The starting design is a 123-residue nanobody modelled against phosphomannose isomerase from Raoultella terrigena. The structures and outcomes described here all come from computation, and none has been checked by experiment.

Target sequence: MPKAKAGGRSARACTSASFIETRRHWFSAPVTHHTHGGVNVLNLVEGAEAVVDSPSGAFAPFNVRYAETFIIPAAVGEYRISPSGQGIGQQLATIKAWVRG

Starting binder sequence: QVQLVESGGGLVQAGGSLRLSCAASGRDFSDYTMAWFRQAPGKEREFVAAVTYNGIAAYADSVKGRFTISRDNAKNTVFLQMNSLKPEDTAVYYCAARDPRRVYKLSDNSAYWGQGTQVTVSS

Predicted structure:
């Protein structure tokens, strides 16, 4: 996931700019994520396939395949990513990007 | 009524640069993810770049390092700075807007599309 910087081009104006954070998560069983009030952008970077679902029913489950990027809106809150299809039995990984602050 | 209007396309020599603009109107796009797609003759439309309302950008592998997406929410405008252009970048480029309430893959169809602007890169 590429990082981006919000705010102005001024060096002084950027001292309070929002930070793009990224994190790699490895998993081989269902894992719970949370948006924490901000949009989450995720890329499946290891493993063949996963399913993304919403315990609260905020969206219909959908599959993601290797190299695909997907977006989870801020209002979703809790969501789950699980190995599926050809991904079952593999160790998978996502890279998640979000804005802190 | 919603409109996305692209501009800035044209003919450029390989190695050159172009800056595309997309003016959006007809609704509040401040929380939308905005994107660029392109379609070369005889090929499927493909994802190029996207930027979330709060600045998270994502790029197709073929353009990483050469293209930069940005937005100016106050003017409801999205930009694509295209550097180090290659003949394979030749395509019609489309601005797109994606519903902020939906979960989607970047390659998925968008809610709104512009009419497109032609970019031609000659060797």
């Amino acid at each position: 996931m590429p990082k981006a910087k919000a705010g102005g081009r001024s060096a002084r104006a950027c001292t309070s700019a929002s930070f793009i954070e990224t994190r790699r998560h490895w998993f081989s069983a269902p894992v719970t994520h949370h948006t924490h009030g901000g949009v989450n952008v995720l890329n499946l970077v290891e493993g063949a396939e996963a399913v993304v679902d919403s315990p609260s029913g905020a969206f219909a489950p959908f599959n993601v395949r290797y190299a695909e990027t997907f977006i989870i809106p801020a209002a979703v809150g809790e969501y789950r990513i699980s190995p599926s299809g050809q991904g079952i039995g593999q160790q998978l990984a996502t890279i998640k990007a979000w804005v802190r602050g | 009524q919603v409109q996305l209007v692209e501009s800035g396309g044209g003919l450029v020599q390989a190695g050159g640069s172009l800056r595309l603009s997309c003016a959006a109107s007809g609704r509040d796009f401040s929380d939308y993810t905005m994107a660029w797609f392109r379609q070369a003759p005889g090929k499927e439309r493909e994802f190029v770049a996207a930027v979330t309302y709060n600045g998270i950008a994502a790029y197709a592998d073929s353009v990483k390092g050469r293209f930069t997406i940005s937005r100016d929410n106050a003017k409801n405008t999205v930009f694509l700075q295209m550097n180090s252009l290659k003949p394979e970048d030749t395509a019609v480029y489309y601005c797109a807007a994606r519903d902020p309430r939906r979960v989607y893959k970047l390659s998925d169809n968008s809610a709104y599309w512009g009419q497109g602007t032609q970019v031609t890169v000659s060797s």

Residues are numbered sequentially along each chain, not by an antibody scheme. The binder sits on a largely β-strand surface using two loops. In CDR2, I56 nestles among target I20, V41, A97, W98 and V99, while binder T52 and Y53 lean on target V39 and binder N54 meets target V99.

In CDR3, Y104 and L106 form backbone-to-backbone hydrogen bonds with target I71 and T69, respectively, like a short added strand. Both also rest against target I71, and L106 against target T69. Binder V103 contacts target F59, F62, I72 and P73. Binder K105 lies along target V64 and E68, forms a salt bridge with E68 and hydrogen-bonds to the backbone of target N63.

Every swap is in the binder. Each trial starts from the parent, meaning the best design so far, and its swaps carry forward only if it beats that parent.

## Trial 1

Q: True or false: with P100A+R102K+S110A, the binder is predicted to bind less well than the parent.

A: False; it is predicted to bind better. In CDR3, position 100 still grazes target P73, position 102 still grazes target I71 and P73, and position 110 stays off the target. Binder Y53 loses its contact with target V39. These contacts do not explain the gain, though removing proline may let the loop settle more comfortably. All three swaps carry forward.

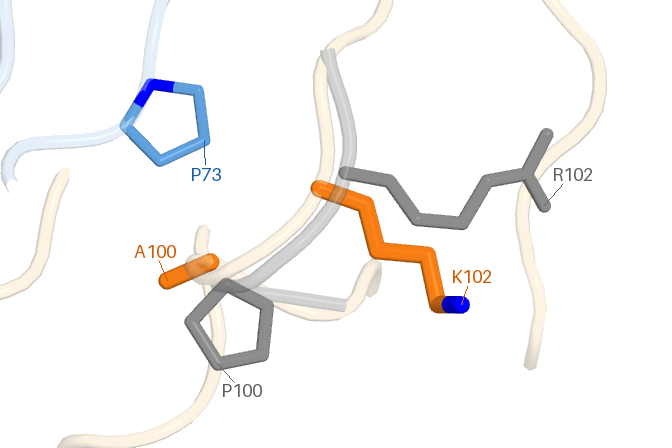
R102K and P100A near target P73, with old side chains in gray, new ones in orange and target residues in blue. Each close-up shows one of several predicted models, with close polar atoms joined by dashes; the text goes by what most predictions agree on, which may be fewer bonds.

## Trial 2

Q: Relative to the parent, is G55A+I56G+Y104Q predicted to be a tighter or a looser binder?

A: Much looser, with no reliable placement in the model. Glycine removes the side chain that filled the hydrophobic patch around target I20, V41 and V99, making I56G the likeliest cause. However, the variant also adds a methyl at binder 55, near target I20, and replaces the ring at 104 with a polar amide.

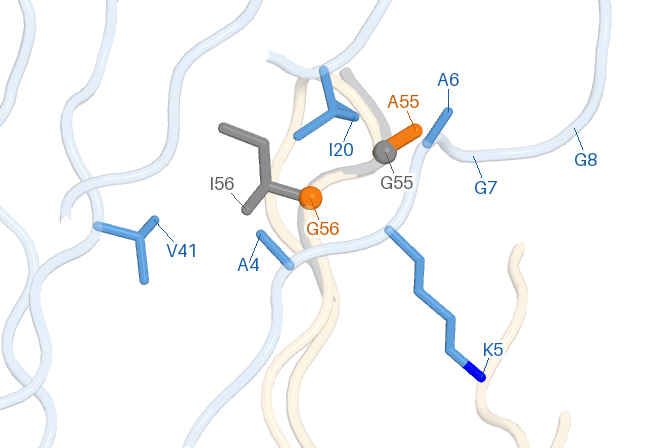
I56G and G55A laid onto the parent's pose, near target I20, V41 and A4 through G8.

## Trial 3

Q: True or false: compared with the parent, G55S+Y104L+S107I changes predicted binding very little.

A: False; predicted binding deteriorates sharply. Binder S55 skims target I20 as glycine did, and L104 keeps the backbone bond to target I71. Binder L104 and T52 gain contact with I71, but L106 loses it. I107 lacks serine's slight contact with target E68, and binder K105 loses both its packing and its salt bridge there. The broken charge pair plausibly matters, though which swap breaks it is unclear.

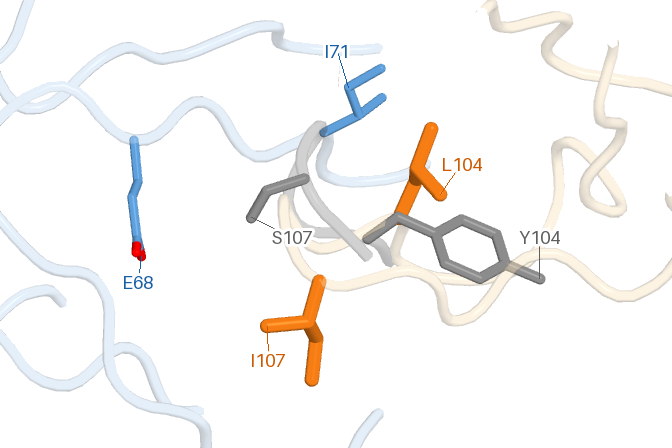
Y104L and S107I with target E68 and I71.

## Trial 4

Q: Classify the predicted effect of Y53W+R98L on interface affinity: enhancing, neutral or detrimental?

A: Detrimental, in the model. Neither binder 53 in CDR2 nor binder 98 in CDR3 holds a steady target contact before or after. Binder K64 gains a hydrogen bond to target N43, while binder K105 stops packing against target E68 but keeps the salt bridge. The cost may be indirect, through altered loop support.

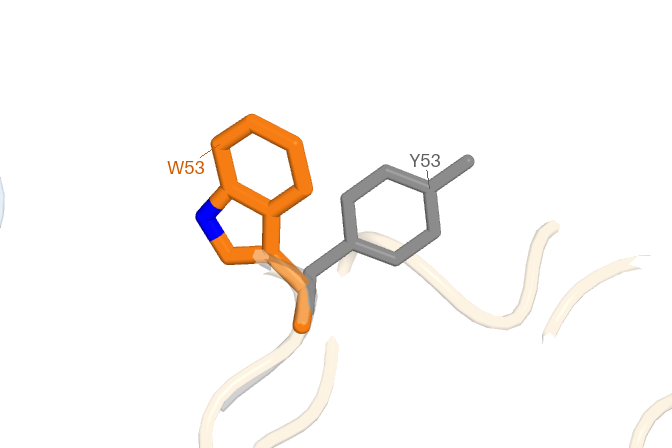
Y53W, with no target residue near enough to be drawn.

## Trial 5

Q: True or false: with V103I+Y104F+K105Q, the binder is expected to fall short of the parent.

A: True; it is predicted to bind far less well, and its placement is uncertain. Glutamine cannot replace the salt bridge from binder K105 to target E68. Isoleucine may also crowd the spot that V103 occupied beside target F59 and F62, while F104 lacks only tyrosine's hydroxyl. The lost charge is a reasonable suspect, but it is not isolated.

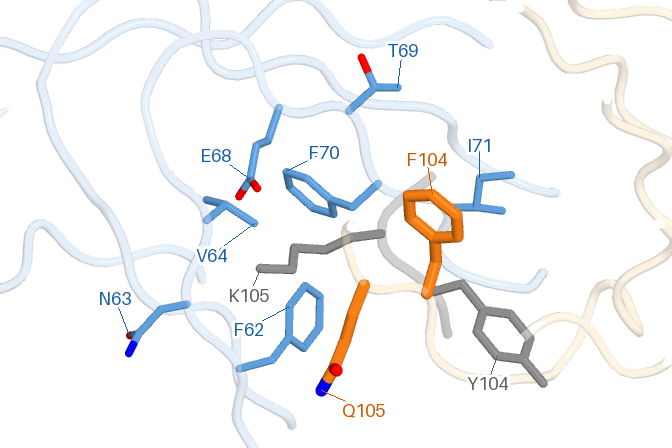
K105Q and Y104F laid onto the parent's pose, beside target F62 to V64 and E68 to I71.

## Trial 6

Q: Is A58P+K102R+L106S modelled as a tighter or a looser binder than the parent?

A: Far looser, and the model cannot place it with confidence. Serine gives up the hydrophobic bulk that binder L106 laid against target T69 and I71. Proline at binder 58, where alanine brushed target T69, could distort the backbone. K102R merely restores the starting residue, so the other two swaps look more suspect.

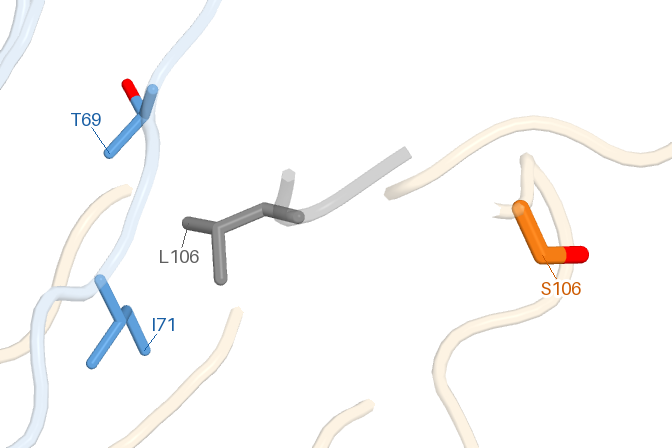
L106S laid onto the parent's pose, with target T69 and I71.

## Trial 7

Q: True or false: G55N+I56Q leaves predicted binding close to the parent's.

A: False; predicted binding falls steeply, and no dependable pose emerges. Glutamine puts an amide where binder I56 met the nonpolar patch around target I20, V41 and V99, probably a poor trade for hydrogen bonds with water. Losing glycine at 55 may also strain the CDR2 turn.

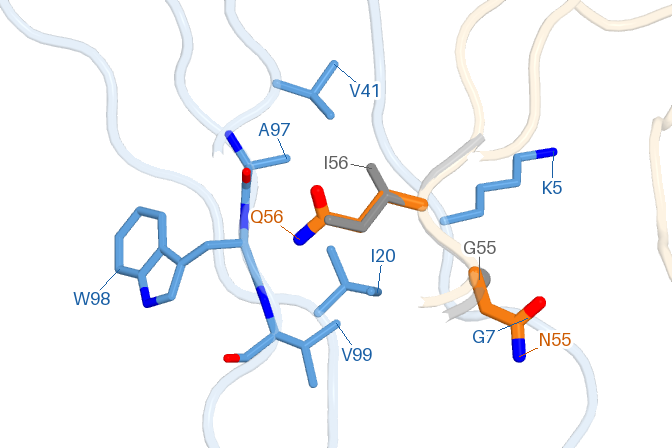
I56Q and G55N laid onto the parent's pose, near target I20, V41 and A97 to V99.

## Trial 8

Q: Is I56L+Y104V+S107T enhancing, neutral or detrimental to predicted affinity?

A: Neutral, as modelled, so the parent stays. Binder L56 reaches the same target residues as isoleucine. V104 keeps the backbone bond to target I71 and rests against that residue, suggesting that a ring is unnecessary here. T107 no longer brushes target E68, and binder K105 loses its packing there while keeping the salt bridge.

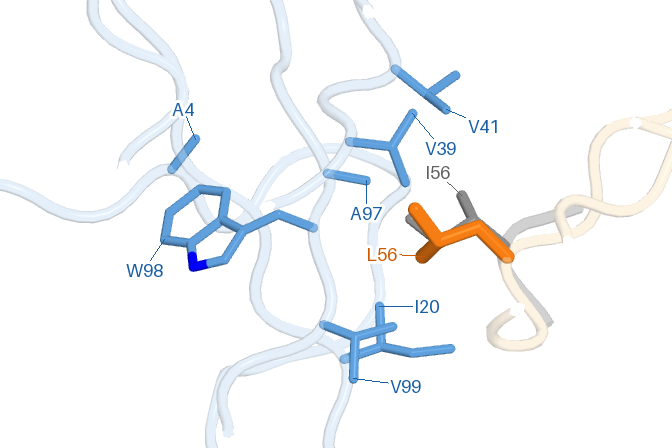
I56L among target I20, V39, V41 and A97 to V99.

## Trial 9

Q: True or false: with D28T+N109G, the binder is predicted to bind less well than the parent.

A: False; it is predicted to bind about as well. Binder 28 in CDR1 and 109 in CDR3 make no lasting target contact in either form, which fits the indifference to losing a charge and an amide. Neither swap is kept.

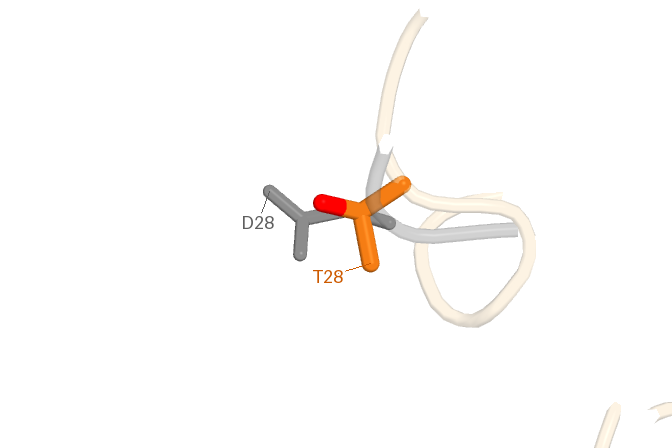
D28T, with no target residue within drawing range.

## Trial 10

Q: Relative to the parent, is N54T+I56L+Y104S expected to bind more tightly or more loosely?

A: More tightly, by prediction. Binder L56 keeps isoleucine's contacts and adds target V39. T54 only grazes target V39 and V99, whereas asparagine sat against V99. S104 preserves the backbone bond to target I71, which needs no large side chain. Leucine gave no net gain in trial 8, so it cannot simply take the credit. This variant becomes the parent.

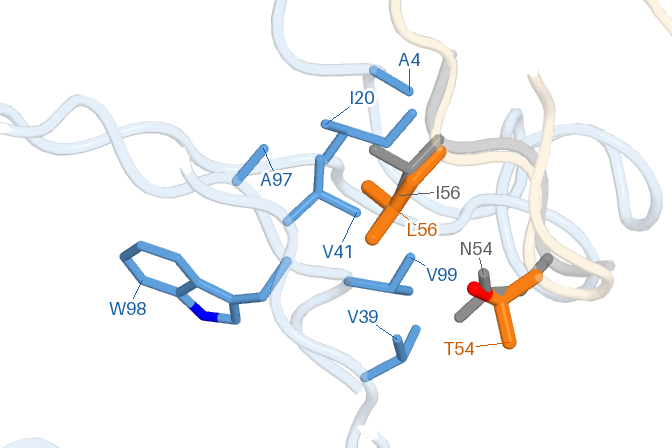
I56L and N54T with target I20, V39, V41 and A97 to V99.

## Trial 11

Q: True or false: compared with the parent, L56G+K102T+L106E makes little difference to computed binding.

A: False; computed binding is far worse, with no trustworthy pose. Glycine empties the patch that binder L56 filled. Glutamate replaces leucine against target T69 and I71, bringing a negative charge to a largely nonpolar contact. Either could be enough, while K102T alters only a glancing contact with target I71 and P73.

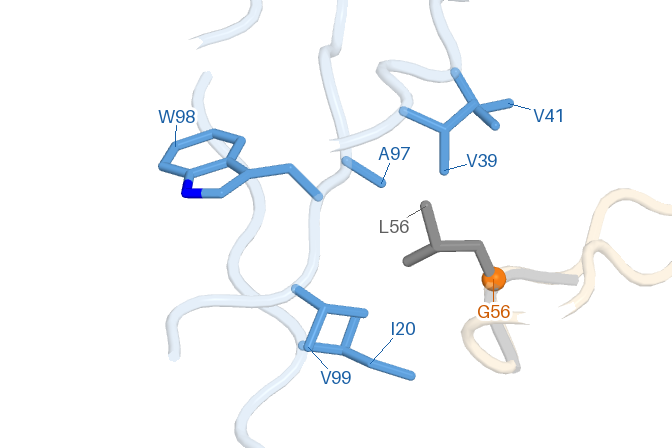
L56G laid onto the parent's pose, facing target I20, V39, V41 and A97 to V99.

## Trial 12

Q: Classify the modelled effect of K102R+V103T on affinity: enhancing, neutral or detrimental?

A: Strongly detrimental in the model, which leaves the pose unresolved. Threonine has valine's shape but would bring a hydroxyl among target F59, F62, I72 and P73, where nonpolar surface seems better suited. The starting design held its pose with R102, so suspicion falls mainly on V103T.

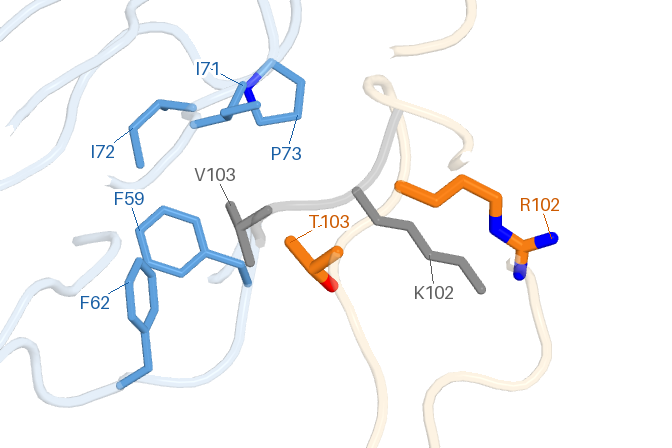
V103T and K102R laid onto the parent's pose, with target F59, F62 and I71 to P73.

## Trial 13

Q: True or false: with T54V+L56Y+S107G, predicted binding no longer matches the parent's.

A: True; it is predicted to be much weaker, and the binder's position is in doubt. Tyrosine's large, rigid ring may not fit where binder L56 lay between target I20, V39, V41 and V99. Binder T54 and S107 made only light contacts, though glycine at 107 could loosen CDR3.

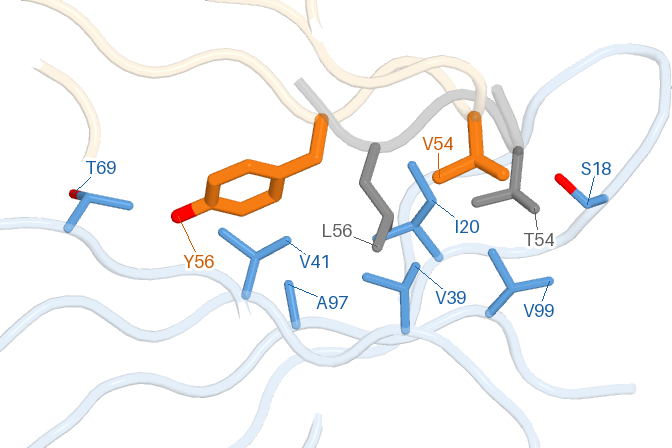
L56Y and T54V near target I20, V39, V41, A97 and V99.

## Trial 14

Q: Is T54N+L56I+N109D predicted to be a tighter or a looser binder than the parent?

A: Neither; predicted affinity roughly matches, and the parent stays. Binder N54 regains its contact with target V99, I56 covers the patch except for target V39, and binder T52 also loses V39. D109 stays clear of the target. Undoing two swaps from trial 10 costs little here, which hints that the third, Y104S, was useful.

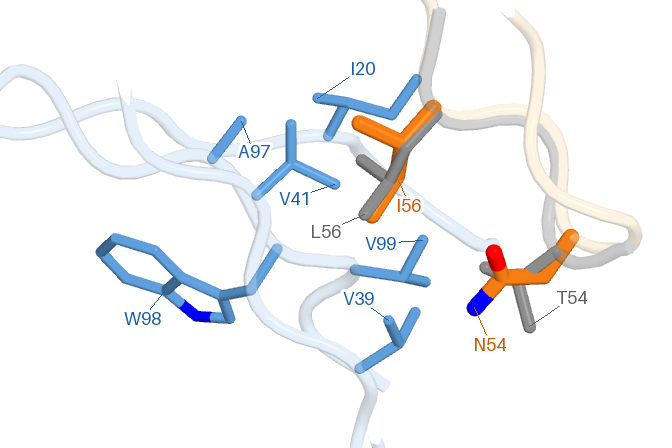
L56I and T54N with target I20, V39, V41 and A97 to V99.

## Trial 15

Q: True or false: T54Q+L56K+R101I has little effect on predicted binding relative to the parent.

A: False; predicted binding worsens greatly, without a credible placement. Lysine brings a charge to the hydrophobic patch that held binder L56, probably the main cost. The other swaps replace residues with only fleeting contacts, binder T54 with target V39 and V99, and binder R101 with target P73.

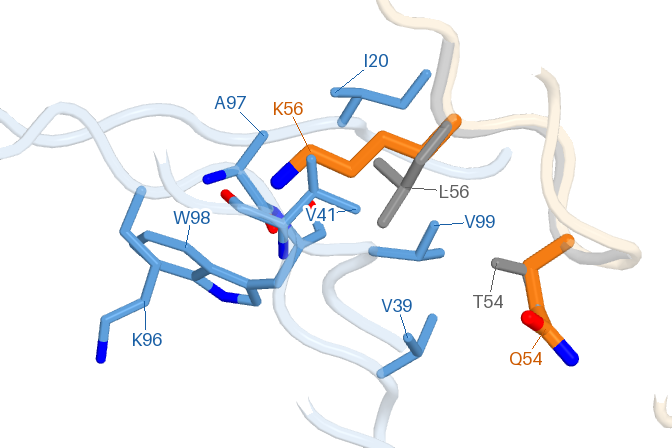
L56K and T54Q laid onto the parent's pose, near target I20, V39, V41 and K96 to V99.

## Trial 16

Q: For predicted affinity, is K102A+S104R+L106P enhancing, neutral or detrimental?

A: Severely detrimental by prediction, with the pose left uncertain. Proline has no backbone NH and fits poorly within a strand, so it likely disrupts the pairing of binder 106 with target T69. S104R adds bulk and charge beside target I71, and K102A trims a marginal contact; their shares cannot be separated.

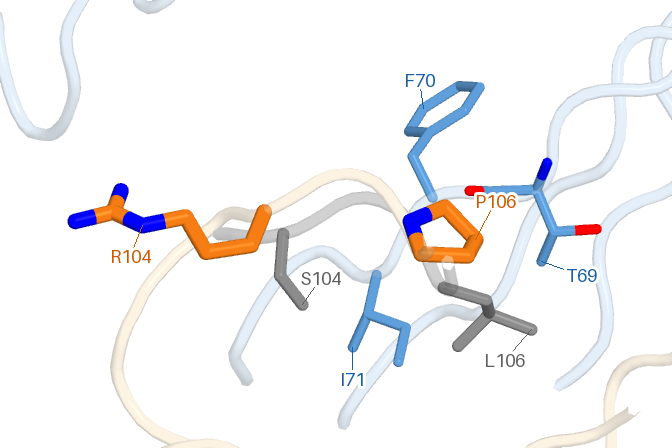
S104R and L106P beside target T69, F70 and I71.

## Trial 17

Q: True or false: with L56I+S104Y, the binder is modelled as binding less well than the parent.

A: True; modelled binding is weaker. Binder I56 loses target V39, while Y104 keeps the backbone bond and adds contact with target I71, so extra contact is no guarantee of a gain. I56 was tolerated alongside S104 in trial 14, which again points toward serine over tyrosine, although the accompanying swaps differ.

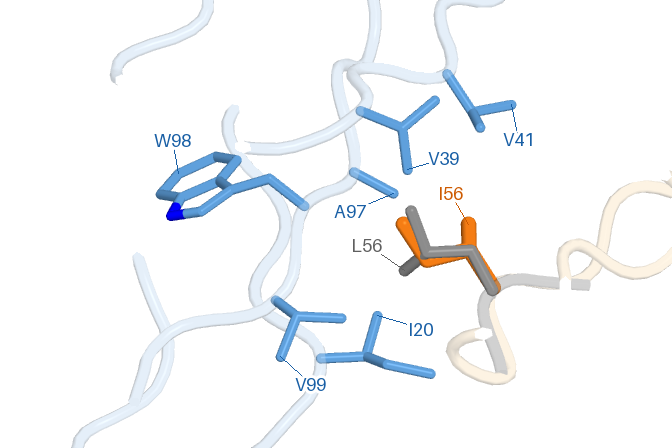
L56I among target I20, V39, V41 and A97 to V99.

## Trial 18

Q: Relative to the parent, is T54W+K105E+S107Y computed to be a tighter or a looser binder?

A: Far looser, and the model settles on no firm pose. K105E turns the binder's salt bridge with target E68 into a likely repulsion and removes the amine that could bond to the backbone of target N63. The large rings at binder 54 and 107 may add crowding.

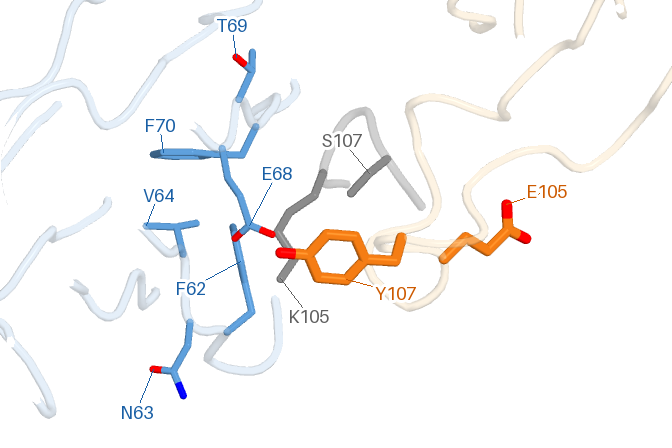
K105E and S107Y laid onto the parent's pose, with target F62 to V64 and E68 to F70.

## Trial 19

Q: True or false: compared with the parent, T54N+L106V changes predicted binding very little.

A: False; predicted binding improves. Binder N54 sits against target V99, which threonine only skimmed. V106 retains leucine's backbone bond to target T69 and its contacts with T69 and I71. Valine's preference for strand conformations may steady this pairing, but neither swap is tested alone. Both are kept.

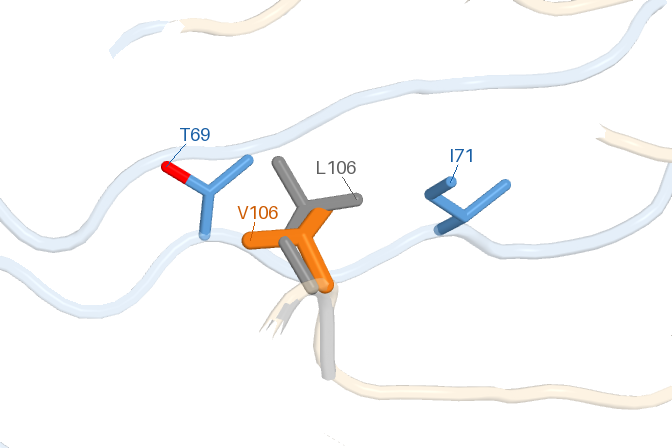
L106V against target T69 and I71.

## The resulting design

The trial 19 variant is the best overall, with a confidently modelled interface and far better predicted binding than the start. It carries I56L+P100A+R102K+Y104S+L106V+S110A, with position 54 back at its original asparagine.

Final binder sequence: QVQLVESGGGLVQAGGSLRLSCAASGRDFSDYTMAWFRQAPGKEREFVAAVTYNGLAAYADSVKGRFTISRDNAKNTVFLQMNSLKPEDTAVYYCAARDARKVSKVSDNAAYWGQGTQVTVSS

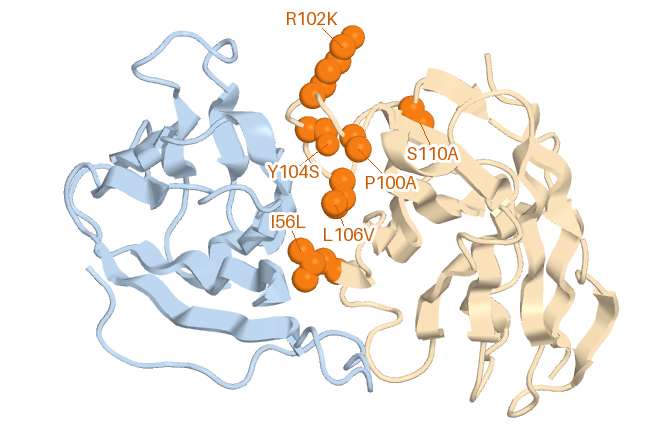
The whole final complex, with the target in pale blue, the binder in pale orange and side chains that differ from the start as orange spheres.

## What this target wants

Since swaps always came in groups, each preference is an inference. In CDR2, the predictions favor leucine or isoleucine at binder 56, filling the patch of target I20, V39, V41, A97, W98 and V99. Beside it, asparagine or threonine suits binder 54. Every variant that replaces binder G55 fares badly, though always with other swaps.

In CDR3, they favor valine at 103 against target F59, F62, I72 and P73, and lysine at 105 to pair with target E68. Binder 104 and 106 supply backbone bonds to target I71 and T69. A small serine suffices at 104, while 106 does best with a nonpolar side chain, valine or leucine.

The predictions argue against glycine, polar, charged or aromatic residues at binder 56, a hydroxyl at 103, loss or reversal of the charge at 105, and serine, glutamate or proline at 106.